# Editing a minibinder against an FMN-binding domain

Our starting design is a 65-residue helical minibinder, modelled against a bacterial FMN-binding domain-containing protein.

Target sequence: MRKCFSIIILMAALAVSLQGRAQTTVYLTPADALKLIFKDSEEVIKEDHPLSAEQKTRLAAQLGYEVPKSQYTFYLGKSHGQIDGYALIDEQIGKTLPITFVTRINPDAKVAAVEVMVYRESHGGDVASKRFLNQFRQKSANDELRLHGNIVNISGATLSSQGLVIGVKRALALWRFFYGKT

Starting design: MSELLRRLVAALEQAAPYLGEPGYQQFAANVAFAVRNPGAISDETIEQFIRVLEDVIREYEREHR

A model of the two together, with the target as the first chain:
Amino acid sequence: MRKCFSIIILMAALAVSLQGRAQTTVYLTPADALKLIFKDSEEVIKEDHPLSAEQKTRLAAQLGYEVPKSQYTFYLGKSHGQIDGYALIDEQIGKTLPITFVTRINPDAKVAAVEVMVYRESHGGDVASKRFLNQFRQKSANDELRLHGNIVNISGATLSSQGLVIGVKRALALWRFFYGKT
Amino acid sequence: MSELLRRLVAALEQAAPYLGEPGYQQFAANVAFAVRNPGAISDETIEQFIRVLEDVIREYEREHR
Repeated sequence: MRKCFSIIILMAALAVSLQGRAQTTVYLTPADALKLIFKDSEEVIKEDHPLSAEQKTRLAAQLGYEVPKSQYTFYLGKSHGQIDGYALIDEQIGKTLPITFVTRINPDAKVAAVEVMVYRESHGGDVASKRFLNQFRQKSANDELRLHGNIVNISGATLSSQGLVIGVKRALALWRFFYGKT
Repeated sequence: MSELLRRLVAALEQAAPYLGEPGYQQFAANVAFAVRNPGAISDETIEQFIRVLEDVIREYEREHR
């Protein structure tokens, strides 16, 4: 009787876990995302950047969006002793659940790539397409990065499209804050 | 409160049935921040929020016609 009860509880926990992942699409694991983003780099290192509550408030004022984490990890590609690029893996809510994505920023302060790593909802997944994501290439923190402005929306995916706009803007603002020149 | 910010609040409340709870709270937090810090969020950003919410409403109405 106790073994049957334990098995039922375990199966219920597994069913809840599988149900929570039933609509999840994993495009890239963190390891595969970094491998892709830094395929031409000789070395990849990481740097952890804590943020105080005051720093988060200042960044949010500049962005127009919340900065939800108190620490961000950047990955840095190096070649011949020089930094060749930066990447941030971050999450941003689309409608209900977060989109996991990676943004590469080059030393010239411009986006080199955006890739969706995990998409967790049944609708709006077309934001993972190259057609949509390539629109972020060559944008900097000085660009407006606005849906229906310099970023064309995907009909039926407005919340997810807006989520990526927010996420890439945050990546650029964080990069400028941590790595931007005086 | 500015007229543009009032329009954002109205758009948010109209879109609320079509947002998930985390999505609604994200917009609501941005509105609260703008109220507490006048001028911190540009008019262009507020207009973008309004347009996004209006698109959400149109998408929902198209799907459930």

The binder meets the target mainly through its second and third helices. Helix 2 runs from the target's Ile93 and Thr96 across to its Ala60 and Ala61. Helix 3 lies along the target's Tyr65, its loop around Arg146 and His148, and the helix carrying Thr158, Leu159 and Gln162.

Every structure and outcome here is computed, and none has been confirmed by experiment. Each design is built on the current lead, the best so far, and compared with it.

## 1. G23D

The binder's Gly23, in helix 2, only grazes the target's Ile93 and Lys95. Would G23D disrupt binding?

Prediction: Yes, binding is weakened.

The variant has no reliable placement on the target. A nearby lysine might seem a good partner for aspartate, but this spot may leave too little room for a charged group and its surrounding water.

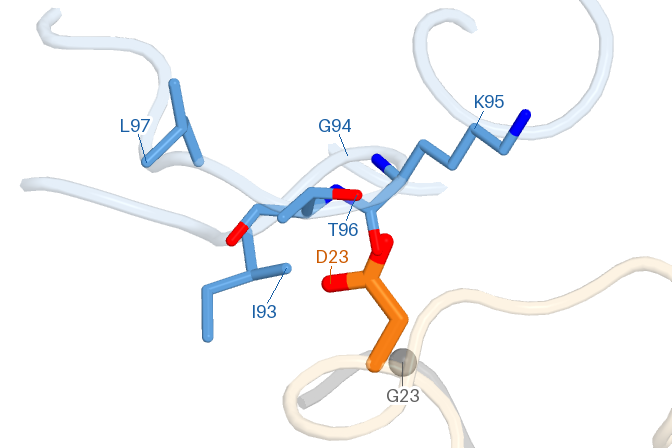
G23D, laid onto the earlier pose near target residues Ile93 to Leu97, with the old side chain gray, the new one orange and the target blue. Dashes in these pictures mark polar contacts in a single prediction; a bond that most other predictions lack is treated as absent in the text.

## 2. A29I

Further along helix 2, the binder's Ala29 brushes the target's Glu66. Does A29I enhance binding?

Prediction: No, it reduces binding.

The modelled pose becomes uncertain. Isoleucine is bulkier, less suited to a helix and a poor partner for glutamate, any of which could contribute.

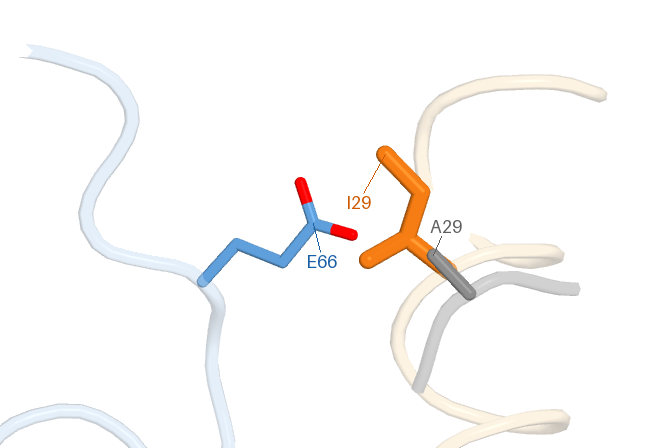
A29I, laid onto the earlier pose beside the target's Glu66.

## 3. Q48L

The binder's Gln48, in helix 3, hydrogen bonds to the target's Tyr65 and Gln162 and rests against its Arg146. Is Q48L affinity-enhancing, affinity-reducing or neutral?

Prediction: Affinity-reducing.

No convincing pose emerges. Leucine keeps much of glutamine's bulk but cannot form side-chain hydrogen bonds, which probably suits these polar neighbors poorly.

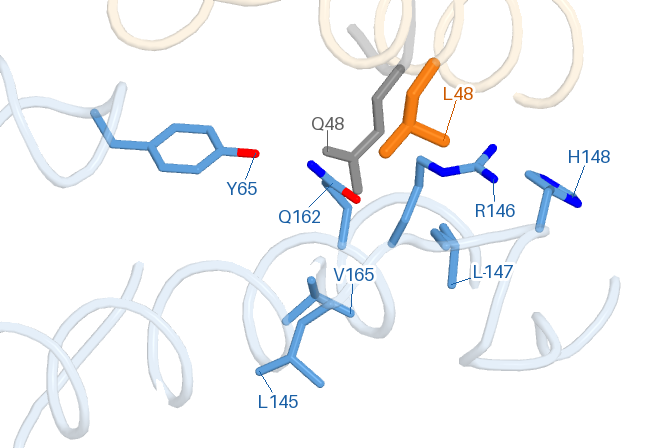
Q48L among target residues including Tyr65, Arg146 and Gln162.

## 4. Q48S

The binder's Gln48 still bridges the target's Tyr65 and Gln162, next to Arg146. Which way, if any, does Q48S move binding?

Prediction: Upward, and by a large margin.

Ser48 keeps the contact with the target's Arg146 and hydrogen bonds to the backbone of its Leu147. The binder's Val52 now meets Leu147 too, and its Ser42 bonds to the target's Glu144, while contacts with the target's Ala60 and Gly64 drop away. A small polar residue seems to let helix 3 settle against this loop. Q48S is carried forward.

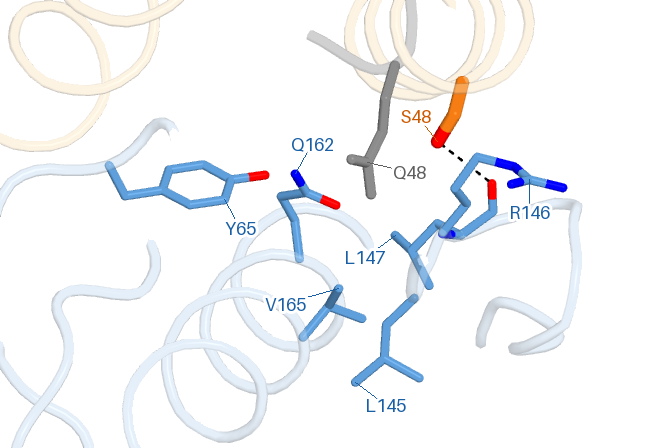
Q48S with the target's Tyr65, Arg146, Leu147 and Gln162.

## 5. S48H

The binder's Ser48 sits against the target's Arg146 and bonds to the Leu147 backbone. Would S48H disrupt binding?

Prediction: Yes, severely.

The binder loses its well-defined placement. Histidine can hydrogen bond, so polarity alone appears insufficient: its ring is probably too large for the space serine occupies.

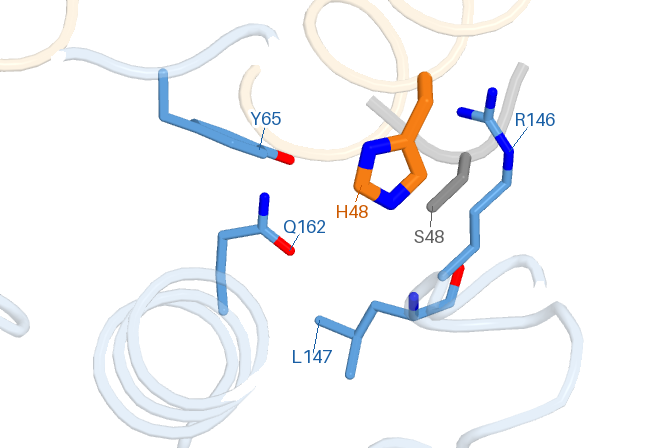
S48H near the target's Tyr65, Arg146, Leu147 and Gln162.

## 6. N30M

In helix 2, the binder's Asn30 leans on the target's Tyr65. Does N30M enhance binding?

Prediction: Yes, it enhances binding.

Met30 touches the same tyrosine, so the gain may lie in the quality of the contact. A flexible, nonpolar side chain fits well against an aromatic ring, and methionine also favors helices more than asparagine does. N30M joins the current lead.

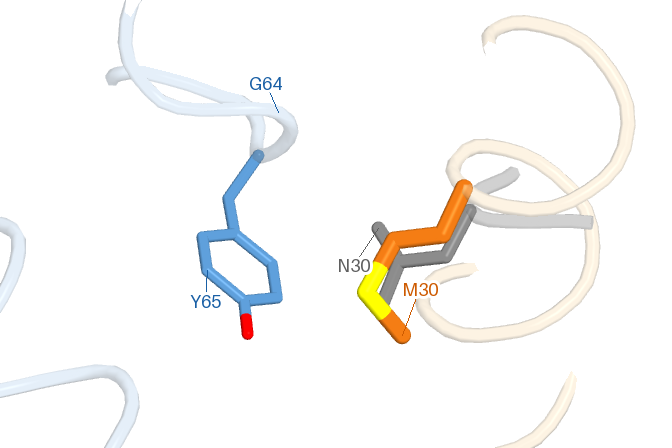
N30M beside the target's Gly64 and Tyr65.

## 7. R51P

The binder's Arg51, in the middle of helix 3, lies against the target's His148 and hydrogen bonds to it. Would you class R51P as affinity-enhancing, affinity-reducing or neutral?

Prediction: Strongly affinity-reducing.

Pro51 hardly reaches the target's Arg146 and His148. Elsewhere, the binder's Met30 leaves the target's Tyr65, and its Thr45 loses a bond to the target's Glu144. Proline lacks the backbone NH a helix needs, so distortion probably compounds the loss of arginine's contacts.

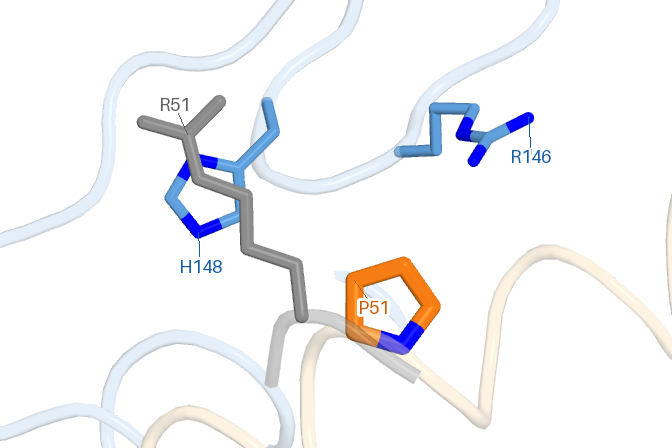
R51P next to the target's Arg146 and His148.

## 8. L19K

From the loop before helix 2, the binder's Leu19 makes a hydrophobic contact with the target's Leu159. In which direction, if any, does L19K shift binding?

Prediction: Downward, and steeply.

Lys19 finds no lasting partner on the target. The binder's Arg51 also loses its bond to the target's His148, and new contacts elsewhere do not compensate. A charged side chain likely prefers water to the leucine surface it would have to cover.

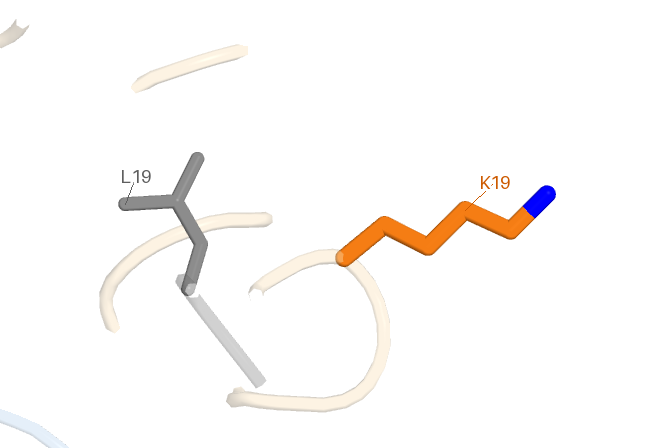
L19K, with the old binder laid onto the new pose and no target residue close enough to draw.

## 9. F33R

The binder's Phe33, in helix 2, rests on the target's Ala61. Would F33R disrupt binding?

Prediction: No, binding looks essentially undisturbed.

Arg33 hydrogen bonds to the backbone of the target's Ala61 and lies against its Gly64. The long side chain seems to trade one useful contact for another. With no clear gain, the current lead keeps Phe33.

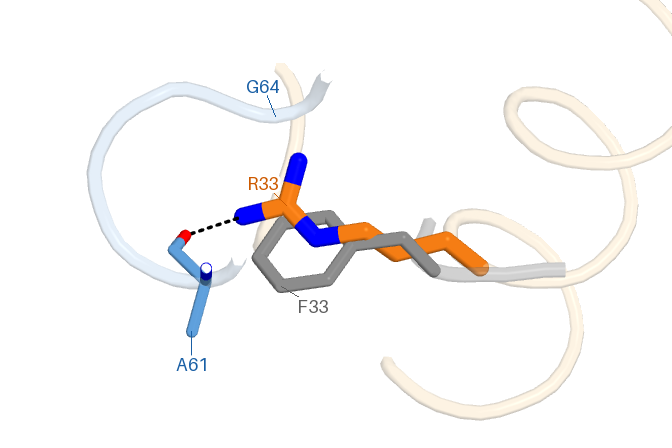
F33R beside the target's Ala61 and Gly64.

## 10. V52Y

The binder's Val52, in helix 3, nestles among the target's Leu147, Thr158 and Gln162. Does V52Y enhance binding?

Prediction: No, it greatly reduces binding.

The complex no longer takes a dependable shape. Valine is already closely surrounded, so a tyrosine ring would probably push the two surfaces apart.

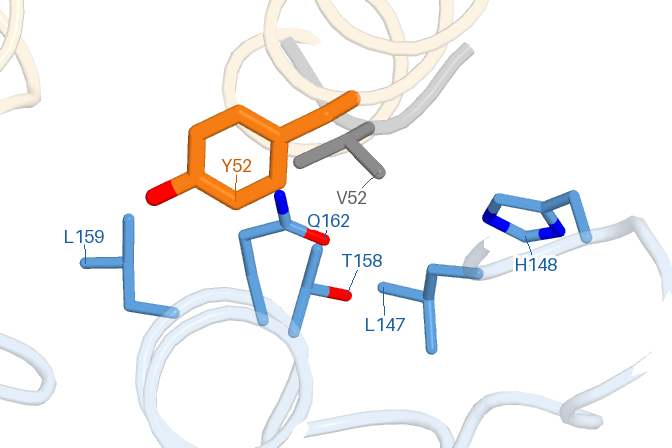
V52Y among target residues including Leu147, Thr158 and Gln162.

## 11. M30E and E59D

The binder's Met30 touches the target's Tyr65. Its Glu59, late in helix 3, hydrogen bonds to the target's Thr158 and the Gly156 backbone. Are M30E and E59D together affinity-enhancing, affinity-reducing or neutral?

Prediction: Affinity-reducing.

Glu30 only skims the target's Gly64 and Tyr65. Asp59 keeps glutamate's bonds and adds others to the target backbone at Ala157 and Thr158, while the binder's Ser48 switches partners away from the target's Leu147. Losing methionine's nonpolar contact is a plausible cost, but neither edit is tested alone.

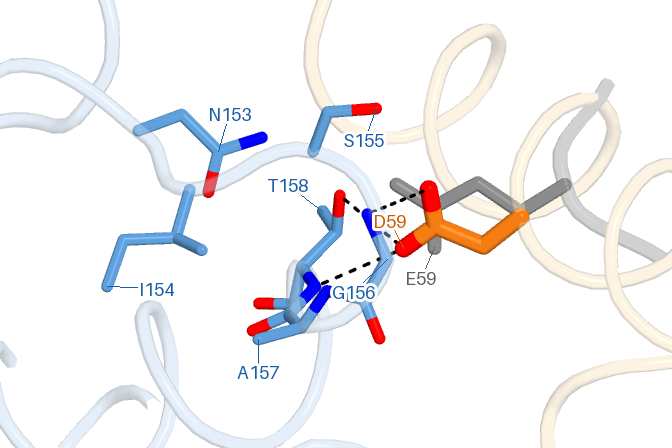
E59D beside target residues Asn153 to Thr158.

## 12. D55R

The binder's Asp55, in helix 3, hydrogen bonds to the target's His148 and touches its Thr158. Which way, if any, does binding go with D55R?

Prediction: Downward, with a large loss.

The variant cannot be placed with confidence. Arginine replaces a short hydrogen-bond acceptor with a long, positive donor, which likely mismatches the histidine in both reach and chemistry.

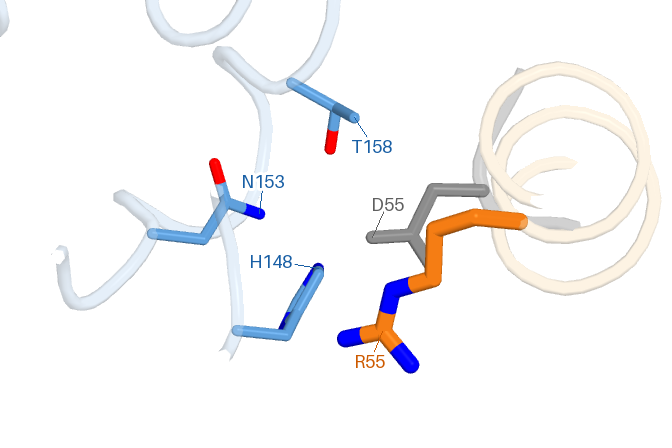
D55R near the target's His148, Asn153 and Thr158.

## 13. F33D

Back in helix 2, the binder's Phe33 covers the target's Ala61. Would F33D disrupt binding?

Prediction: Yes, binding is badly disrupted.

No trustworthy pose remains. Since arginine is tolerated here, being charged is not enough to explain the loss. Aspartate may be too short to cover the surface, and its side chain cannot donate arginine's hydrogen bond to a backbone carbonyl.

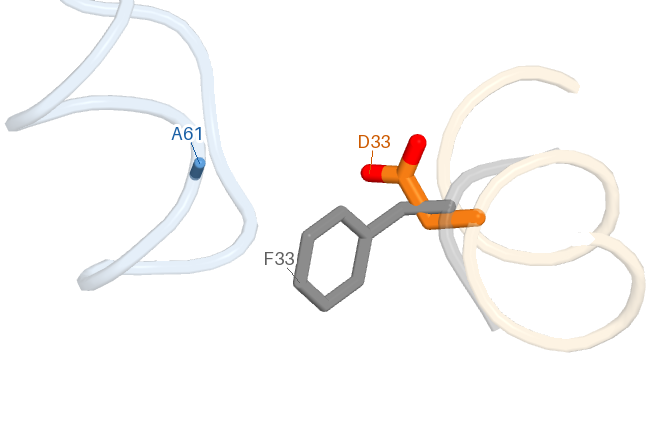
F33D beside the target's Ala61.

## 14. G20A

The binder's Gly20, in the loop before helix 2, lightly touches the target's Lys95 and Thr96. Does G20A enhance binding?

Prediction: No, binding is about the same.

Ala20 settles against the target's Thr96, while the binder's Val56 loses touch with the target's Thr158. There seems to be room for a methyl group but little net benefit, so Gly20 stays.

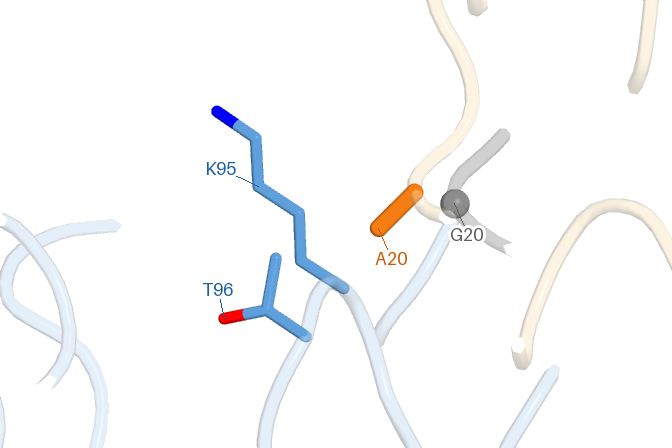
G20A near the target's Lys95 and Thr96.

## 15. S48V and F49D

The binder's Ser48 contacts the target's Arg146 and Leu147 backbone, while its neighbor Phe49 just reaches the target's Tyr65 and Gln162. Is the S48V and F49D pair affinity-enhancing, affinity-reducing or neutral?

Prediction: Affinity-reducing, by a wide margin.

Val48 still touches the target's Arg146 but lacks the backbone bond. Asp49 hydrogen bonds to the target's Tyr65 and Gln162, and the binder's Met30 comes away from that tyrosine. Either edit could be responsible, and new hydrogen bonds evidently do not guarantee a better design.

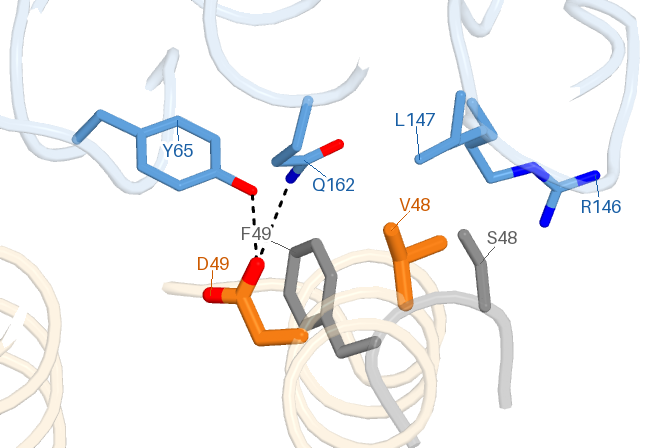
S48V and F49D with the target's Tyr65, Arg146, Leu147 and Gln162.

## 16. G23S and F49L

The binder's Gly23 makes faint contact with the target's Ile93 and Lys95, as its Phe49 does with the target's Tyr65 and Gln162. In which direction, if any, do G23S and F49L move binding?

Prediction: Upward, and binding plainly improves.

Ser23 lies against the target's Lys95, and their backbones share a hydrogen bond. Leu49 only brushes the target's Gln162, which the binder's Phe27 now contacts. Small, neutral serine may fit where aspartate does not, or leucine may ease crowding. The credit cannot be divided, and both edits are kept.

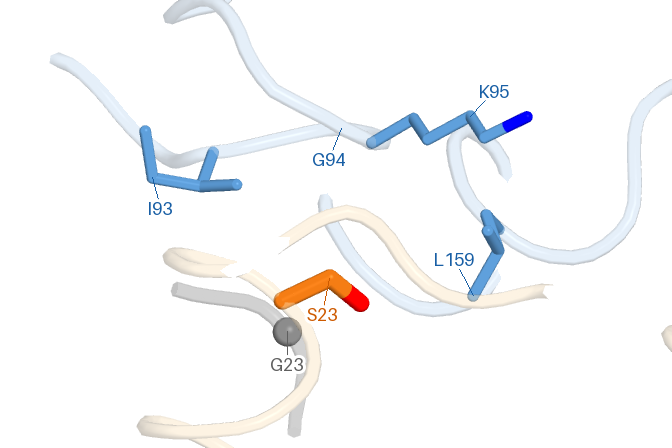
G23S with the target's Ile93, Gly94, Lys95 and Leu159.

## What this target wants from a binder

The best design carries G23S, N30M, Q48S and F49L. It has a confidently modelled interface and is predicted to bind far better than the starting design.

Final design: MSELLRRLVAALEQAAPYLGEPSYQQFAAMVAFAVRNPGAISDETIESLIRVLEDVIREYEREHR

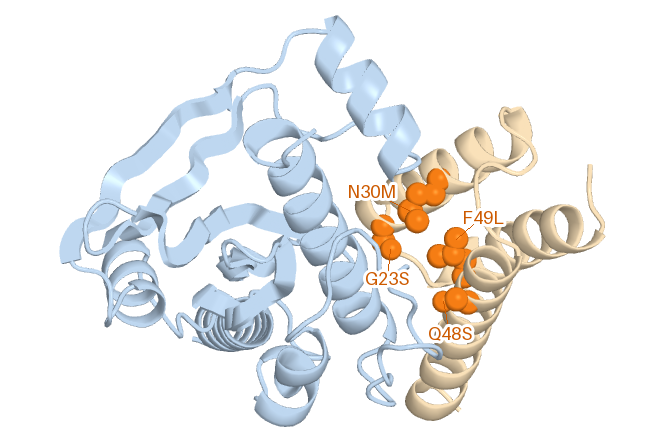
The final complex, with the target pale blue, the binder pale orange and the side chains that differ from the start as orange spheres.

On binder helix 3, the predictions favor a close fit to the target's Arg146 to His148 loop: small, polar Ser48 bonding to the backbone, compact Val52 beside it, and Arg51 and Asp55 engaging the histidine. The binder's Glu59 extends the interface to the target's Gly156 and Thr158.

Elsewhere, they favor nonpolar contacts, with binder Leu19 on target Leu159 and binder Met30 on target Tyr65. Binder position 33 appears to need reach, which phenylalanine or arginine supplies. Its Ser23 and Leu49 are supported only as a pair.

The predictions argue against bulk at binder positions 29, 48 and 52, lysine at 19, aspartate at 23 or 33, proline at 51 and a charge reversal at 55.